The starting design was an antibody Fv, a heavy-chain and a light-chain variable domain, set against a YlbG family protein from the Terrabacteria group. Every structure described here was modelled and every effect on binding was computed; nothing was measured at the bench. Residues are numbered sequentially along each chain as shown, not by an antibody numbering scheme.

Target sequence: MEIARKLLIVYYNNPNCLKKVASFGNLIYHSTKLRYAYIYVDEKNHKQIMESIKKINGVIKVEVSLNDLSDLRFNI

Starting design: VH: QVQLLESGAELARPGASVKLSCKASGYTFTIYNMQWVRQRPGQGLEWIGAINPKKGRTRYSQKFKGKATLTADTSSSTASMQLSSLASEDSAVYYCARLTVRTNYWGQGTSVTVSS VL: DIQMTQSPSSLSASLGGKVTITCKANQDIRDDVAWYQHKPGKGPRLLIYYADSLLSGISSRFSGSGSGRDYSFSISNLEPEDAATYYCLQYYSLTLTFGGGTKLEIK

Modelled complex:
């Protein structure tokens, strides 16, 4: 798919939120030890999606990567 | 607290290579990309490229392809940039930076001087 | 790579005044613009993100606006510490681009 994507870095204190977080895009990784997740969201909607994710119970902080280099082969 | 400590100043001859390092502390090194930026004397900031330390993936400005090579060593939390085929226009201060949309952390800069 | 044309390259202004700096992209960058302040001997400092959002802790004398390809940055009620070089940065694409910079002198 040629639609541009943004990578969000989602920090959380309760892993129960991860299903709801994942509903906003493609959650590609999470660390239960360090309590963060990577989720790809559509570029066109990423600001609105970020604000929605911030409001989920258990989410502490959401950061937006400037350039996505996490994907192995399909994110270009 | 996040700190980026860059290696010391470099003096090189034309045609040589140098390797600059950036040691990260105060955060989990693999979570964020590392950006590299230079400033030539009297000139503006130029983005060189970025590396994802977890996967080793890189992206370069078109201008710096073939000039810069970015690597990362997760065991030492150190990002590195090799500059090859140095010329006088490569004399500059080189920064590493950890940037997101809302956060910015910069190294102190490494001076590279290329002279014959 | 996306091109960012920043103007003016330098300007001089009086204390208490207002200045405006512009950046034009060569394509729509959908408000993915940051504004940085850079003073000699210090690292760059983020002021504005998403074209018009003020970073927490940054004076409200700084502001940003624009959309599409055309973006502006302003400083009101100029103070001596505002003397610096200012840069736009686009982060719409995977390859980042700084504008050429604007050196602000306070007379």
């Amino acid at each position: 798919m040629e639609i541009a994507r943004k990578l969000l870095i989602v920090y959380y204190n309760n892993p129960n939120c991860l299903k709801k977080v994942a509903s906003f895009g493609n959650l590609i990784y999470h660390s239960t030890k360090l309590r963060y997740a990577y989720i790809y969201v559509d570029e066109k909607n990423h600001k609105q999606i970020m604000e929605s994710i911030k409001k989920i119970n258990g989410v502490i902080k959401v950061e937006v990567s400037l350039n996505d280099l996490s994907d192995l082969r399909f994110n270009i | 607290q996040v700190q980026l400590l860059e290696s010391g100043a470099e003096l090189a001859r034309p045609g040589a290579s140098v390797k600059l390092s950036c040691k990260a502390s105060g955060y989990t090194f693999t979570i964020y990309n590392m950006q590299w930026v230079r400033q030539r004397p009297g000139q503006g900031l130029e983005w060189i490229g970025a590396i994802n330390p977890k996967k080793g993936r890189t992206r370069y400005s078109q201008k710096f392809k073939g000039k810069a090579t970015l690597t990362a060593d997760t065991s030492s939390s150190t990002a590195s940039m090799q500059l090859s085929s140095l010329a006088s226009e490569d004399s500059a201060v080189y920064y590493c930076a950890r940037l997101t949309v809302r956060t910015n952390y910069w190294g102190q800069g490494t001076s590279v001087t290329v002279s014959s | 790579d996306i091109q960012m044309t920043q103007s003016p390259s330098s300007l001089s202004a009086s204390l208490g005044g207002k200045v405006t700096i512009t950046c034009k992209a060569n394509q729509d960058i959908r408000d993915d613009v940051a504004w940085y302040q850079h003073k000699p001997g210090k690292g760059p400092r983020l002021l504005i993100y998403y074209a018009d959002s003020l970073l927490s802790g940054i004076s409200s004398r700084f502001s940003g606006s624009g959309s599409g390809r055309d973006y502006s940055f302003s400083i009101s009620n100029l103070e001596p510490e505002d003397a610096a070089t200012y840069y736009c940065l686009q982060y719409y694409s995977l390859t980042l681009t700084f504008g050429g910079g604007t050196k602000l002198e306070i007379k």

In the starting model, the heavy chain covered one strand-and-loop face of the target. In its first loop, I31 sat against the target's I9 and Y36, Y32 hydrogen-bonded to Y11 and E63, and N33 and Q35 both bonded to N67. In the second loop, N52 bonded to S70 and to the backbone of L69, while R57 and R59 lay over L69. In the third, V101 paired backbone to backbone with the target's V64. The light chain sat beside it over a more charged area: R30 formed a salt bridge with E43, D31 with K47 and D32 with K6. Y50 bonded to H46, and the backbones of Y91 and L94 bonded to K6 and N67. That design was the first baseline.

The first step made one replacement, light-chain L94N, in the third light-chain loop. It brought a large predicted gain and became the baseline. L94 had rested on the target's N67 and D68, with its backbone bonded to N67. N94 kept all of that, and its side chain added a hydrogen bond to the backbone of D68. A polar side chain probably suits this exposed, polar loop better than a greasy one.

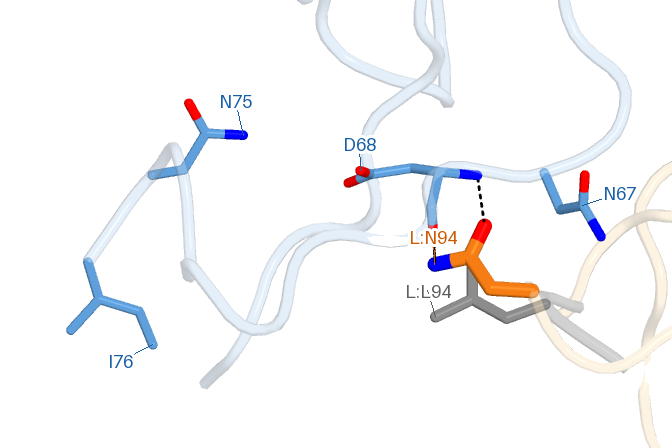
Light-chain L94N beside the target's N67, D68, N75 and I76, with the old side chain in gray, the new one in orange and the target's residues in blue. Each close-up shows one of several predicted models, with close polar atoms joined by dashes; the text counts only contacts that most of the models share.

The next step paired heavy-chain R102T with light-chain Y92F. Together they gave a plain predicted gain, and both were carried forward. R102 had been a positive charge near another, the target's K54; T102 made no steady contact at all. Light-chain residue 92 stayed at the edge of the target's K6 and E43, touching them only lightly before and after. Nearby, heavy-chain T100 came to rest on E63 and T103 hydrogen-bonded to it. Relief of the like-charge clash is a reasonable inference, but the two replacements were not separated.

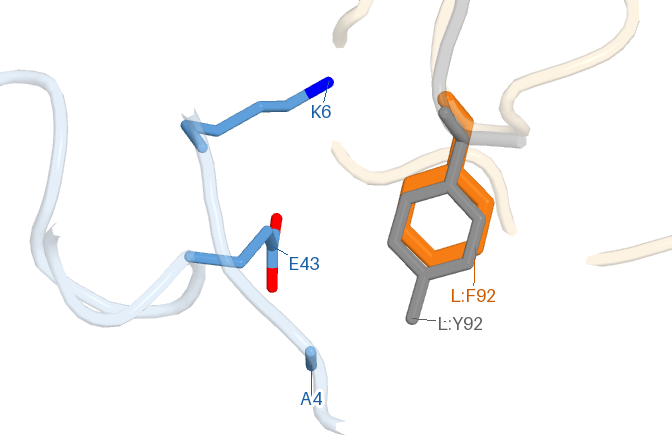
Light-chain Y92F near the target's A4, K6 and E43.

Heavy-chain V101M and light-chain S93Q were then tried together. No real change was predicted, so the baseline stayed as it was. M101 kept the backbone pairing with V64 and reached further, touching the target's H46 and M50 as well. Q93, like S93 before it, had no firm hold on the target. Against the added contact, heavy-chain N33 lost its bond to N67, K54 left Y29 and L99 left L66. The gains and losses may simply have offset each other.

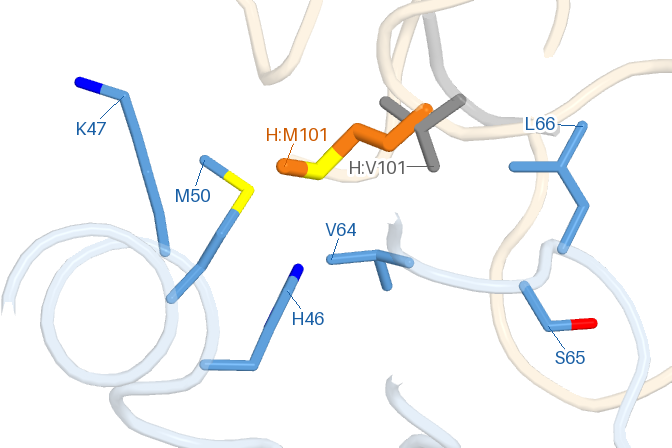
Heavy-chain V101M among the target's H46, K47, M50, V64, S65 and L66.

Light-chain Y91K came next, on its own. It was a large predicted loss and was not kept. Y91 had lain against the target's L66 while its backbone bonded to K6. K91 still touched L66, but the bond to K6 was gone and the whole antibody had shifted, with heavy-chain N33 moving from S65 and N67 to D68. The loss probably followed from that shift; the contacts do not show why this replacement should have caused it.

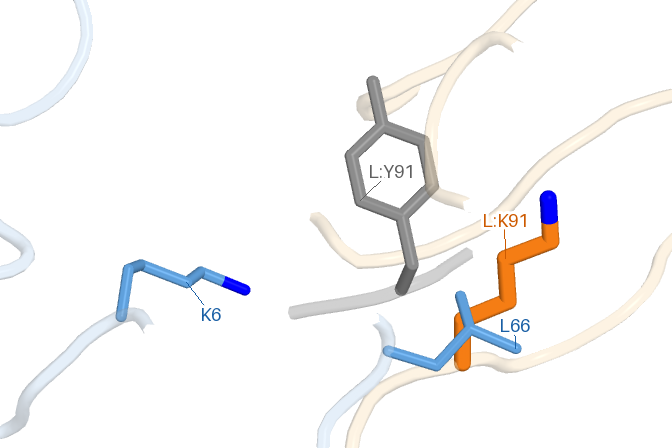
Light-chain Y91K beside the target's K6 and L66.

A further pair, heavy-chain K54G and light-chain F92L, produced a plain predicted loss, and the baseline was unchanged. Heavy-chain K54 had both touched and hydrogen-bonded to the target's Y29; glycine, with no side chain, could do neither. L92 still brushed E43 but no longer K6. Bonds from heavy-chain T100 and T103 to E63 also disappeared, as did the one from light-chain R30 to the backbone of K44. The missing lysine side chain is a likely contributor, though F92L may have shared in the loss.

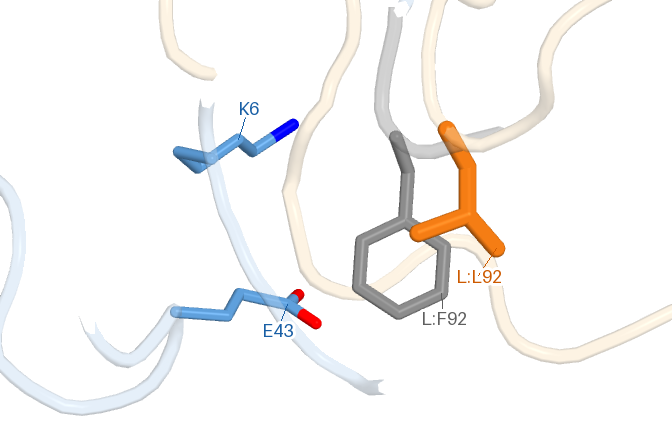
Light-chain F92L near the target's K6 and E43.

Heavy-chain T103V was next combined with light-chain Y91K. The pair gave a plain predicted gain and became the baseline. V103 gave up the hydrogen bond to the target's E63 but still rested against that residue. This time K91 kept both its backbone bond to K6 and its contact with L66. Heavy-chain N33 now bonded to the backbone of L66, N52 regained its bond to S70, and K55 settled on L72. Since Y91K alone had fared badly on the same baseline, its effect seems to depend on its surroundings. T103V was never tried alone, so it cannot be given the credit.

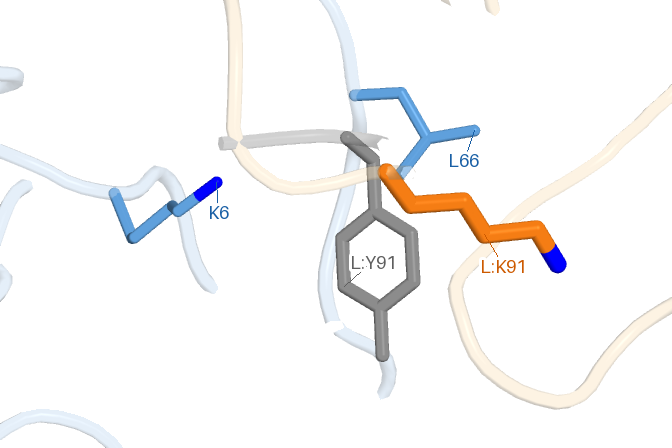
Light-chain Y91K beside the target's K6 and L66, in the design that also carries heavy-chain T103V.

Heavy-chain T28A, a single replacement in the first heavy-chain loop, left predicted binding about level, and the baseline stood. T28 had rested on the target's L34, and A28 only grazed it. This contact at the rim probably contributes little.

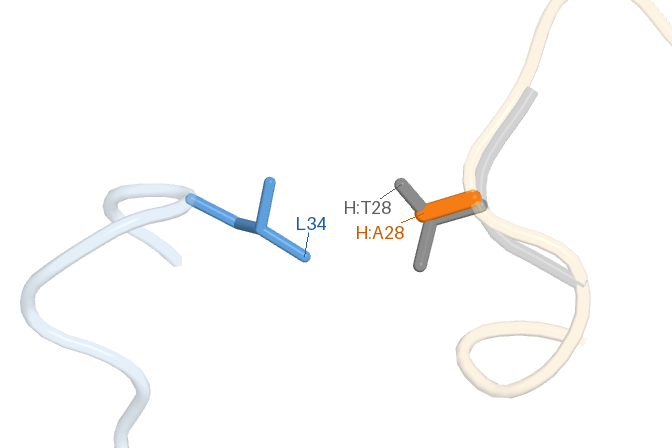
Heavy-chain T28A next to the target's L34.

Heavy-chain R59P and light-chain N94H were then made together. The result was a large predicted loss, and neither was kept. R59 had reached across the target's N67 and L69, its side chain bonding to the backbones of N67 and D68, while N94 held N67 through its own backbone. With both replaced, the model no longer placed the antibody reliably, so there are no new contacts to compare. Proline cannot make arginine's side-chain hydrogen bonds, which may explain part of the loss; the share due to histidine is unknown.

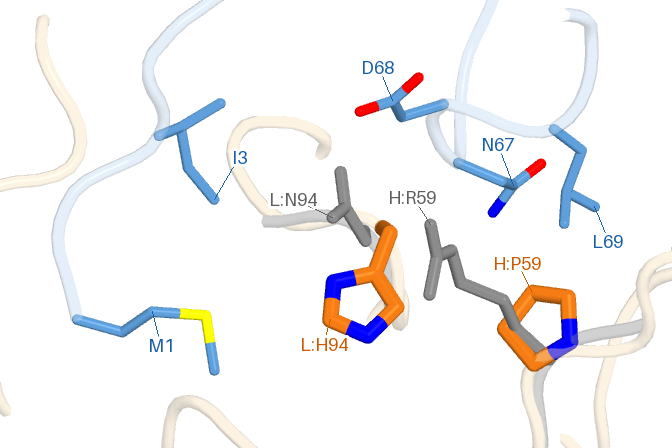
Light-chain N94H and heavy-chain R59P, laid onto the earlier design's pose, near the target's M1, I3, N67, D68 and L69.

Heavy-chain T30V and A50F followed as a pair, with a large predicted loss; the baseline did not move. T30 had only grazed the target's Y38, and V30 grazed L34 and Y36 too. A50, a small residue at the start of the second loop, had rested on N67; F50 pressed on D68 instead. The antibody shifted, Q35 lost its bond to N67, and N52 lost its bond to the backbone of L69. Phenylalanine was probably too bulky for this spot, although T30V was present as well.

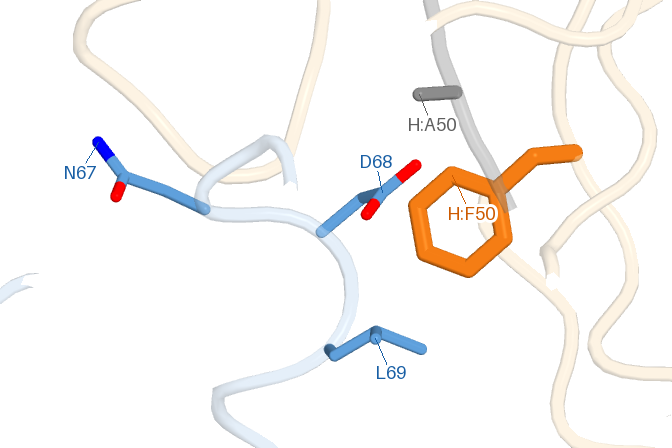
Heavy-chain A50F beside the target's N67, D68 and L69.

Two tyrosines were replaced in the following step, heavy-chain Y32W and light-chain Y50W. A large predicted loss resulted, and both were dropped. Y32 had touched the target's I9, Y11 and E63 and hydrogen-bonded to the last two; Y50 had bonded to H46 and rested on K47. The model found no dependable placement for the double variant. Tryptophan is larger and lacks tyrosine's hydroxyl, so either site could have suffered.

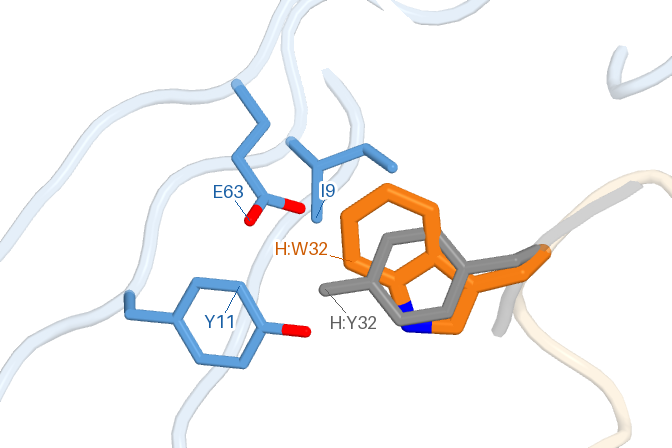
Heavy-chain Y32W, laid onto the earlier design's pose, near the target's I9, Y11 and E63.

Light-chain Y50L tested one of those positions alone. It too was a large predicted loss, and the baseline held. Again the antibody could not be placed reliably, so only the old contacts, the bond to H46 and the packing on K47, can be described. Leucine has no polar group to replace that bond, which is probably why it failed here.

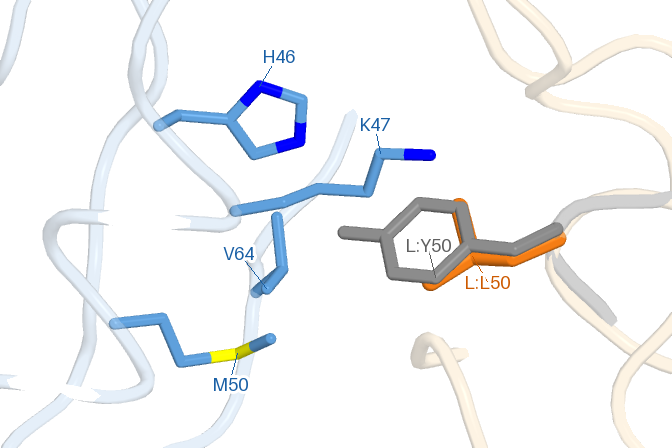
Light-chain Y50L, laid onto the earlier design's pose, near the target's H46, K47, M50 and V64.

Heavy-chain I31D was joined by light-chain V33L. Their combined effect was a large predicted loss, and the baseline was retained. I31 had nestled against the target's I9 and Y36 while its backbone bonded to Y38; light-chain V33 had no steady contact with the target. No reliable placement emerged for the variant. A negative charge is probably a poor fit for this largely greasy patch, though V33L cannot be ruled out as a contributor.

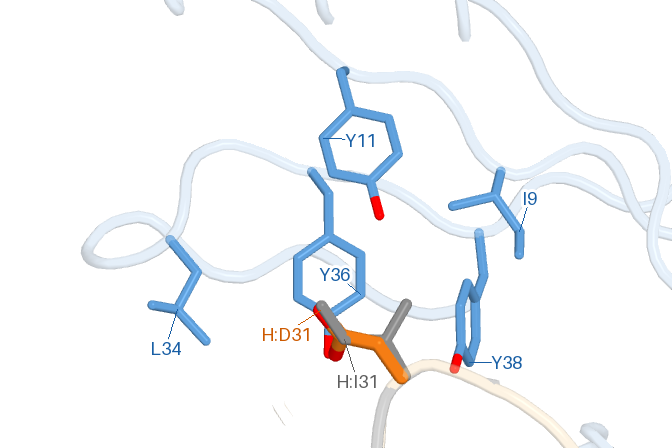
Heavy-chain I31D, laid onto the earlier design's pose, near the target's I9, Y11, L34, Y36 and Y38.

Heavy-chain T28K and N33V, both in the first loop, gave a plain predicted loss and were set aside. K28 still rested on the target's L34. N33 had bonded to N67 and to the backbone of L66 while touching L69; V33 kept only the contact with L69. Valine's side chain cannot hydrogen-bond, so those lost bonds are the likelier cause.

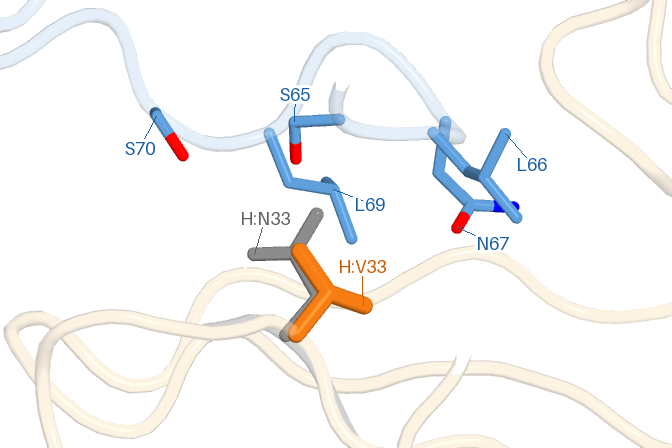
Heavy-chain N33V among the target's S65, L66, N67, L69 and S70.

Heavy-chain A50P and G56Y were tried together, for a plain predicted loss that left the baseline in place. P50 actually touched more of the target than A50 had, adding L69 to N67, and residue 56 had no steady contact in either form. But N52 and R59 lost their respective bonds to the backbones of L69 and N67. Proline's rigidity may have disturbed the loop, though G56Y could also have played a part.

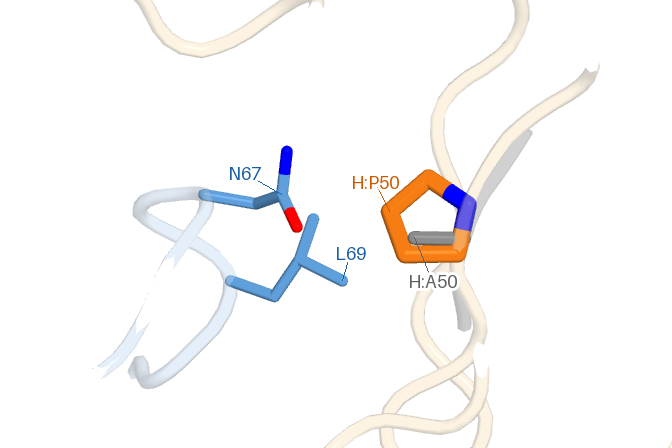
Heavy-chain A50P beside the target's N67 and L69.

Heavy-chain N52Q and R57I made up the last pair, and the outcome was a large predicted loss, so neither was adopted. N52 had bonded to S70 and to the backbone of L69. Q52 lost both bonds and merely rested on L69 and L72. I57 sat more firmly on L69 and D71 than R57 had, yet R59 lost its bond to the backbone of N67 and K55 left L72. Glutamine's extra length probably misplaced its polar end, although R57I was not tested separately.

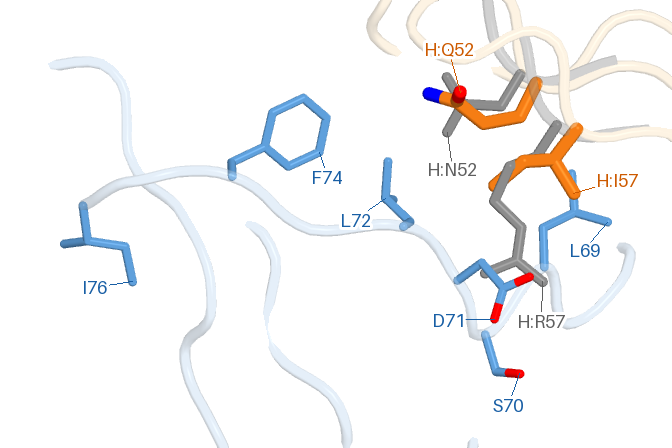
Heavy-chain N52Q and R57I among the target's L69, S70, D71, L72, F74 and I76.

The best design overall was therefore the baseline set by the T103V and Y91K pair. It carried heavy-chain R102T and T103V and light-chain Y91K, Y92F and L94N, and showed a large predicted gain over the start.

Final design: VH: QVQLLESGAELARPGASVKLSCKASGYTFTIYNMQWVRQRPGQGLEWIGAINPKKGRTRYSQKFKGKATLTADTSSSTASMQLSSLASEDSAVYYCARLTVTVNYWGQGTSVTVSS VL: DIQMTQSPSSLSASLGGKVTITCKANQDIRDDVAWYQHKPGKGPRLLIYYADSLLSGISSRFSGSGSGRDYSFSISNLEPEDAATYYCLQKFSNTLTFGGGTKLEIK

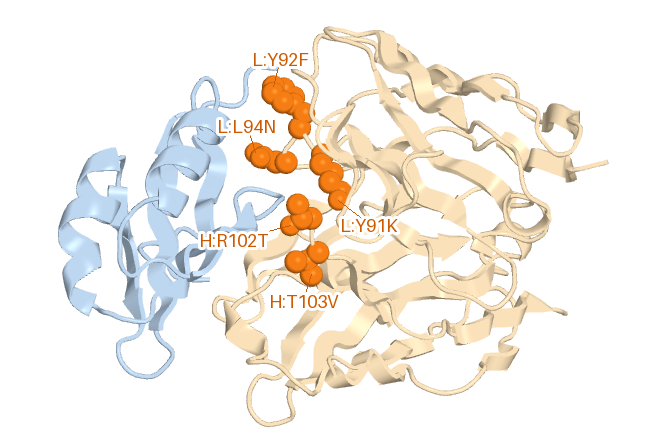
The whole final complex, with the target in pale blue, the antibody in pale orange and the side chains that differ from the start as orange spheres.

For this target, the predictions favor a polar heavy-chain grip on the loop from S65 to L72. N33, N52 and R59 supply side-chain hydrogen bonds there, and replacements that removed them came with losses, though always alongside a second replacement. Position 50 seems to want a small residue: phenylalanine and proline both accompanied losses, again in pairs. An uncharged, greasy residue is favored at 31, against I9 and Y36. Heavy-chain K54 is worth keeping for its reach to Y29.

On the light chain, Y50 has the clearest support, since leucine alone was enough to lose the predicted binding. Asparagine at 94 is also well supported as an improvement on leucine. An aromatic residue looks preferable at 92, while lysine at 91 is only safe to consider together with heavy-chain V103. The salt bridges from R30 to E43 and D32 to K6 match the target's charges, but neither was tested.

Heavy-chain position 28 appears tolerant, and 101 accepted methionine without benefit. The predictions advise against a positive charge at heavy-chain 102, close to the target's K54, and against trading the interface's hydrogen-bonding side chains for ones that only add bulk or grease.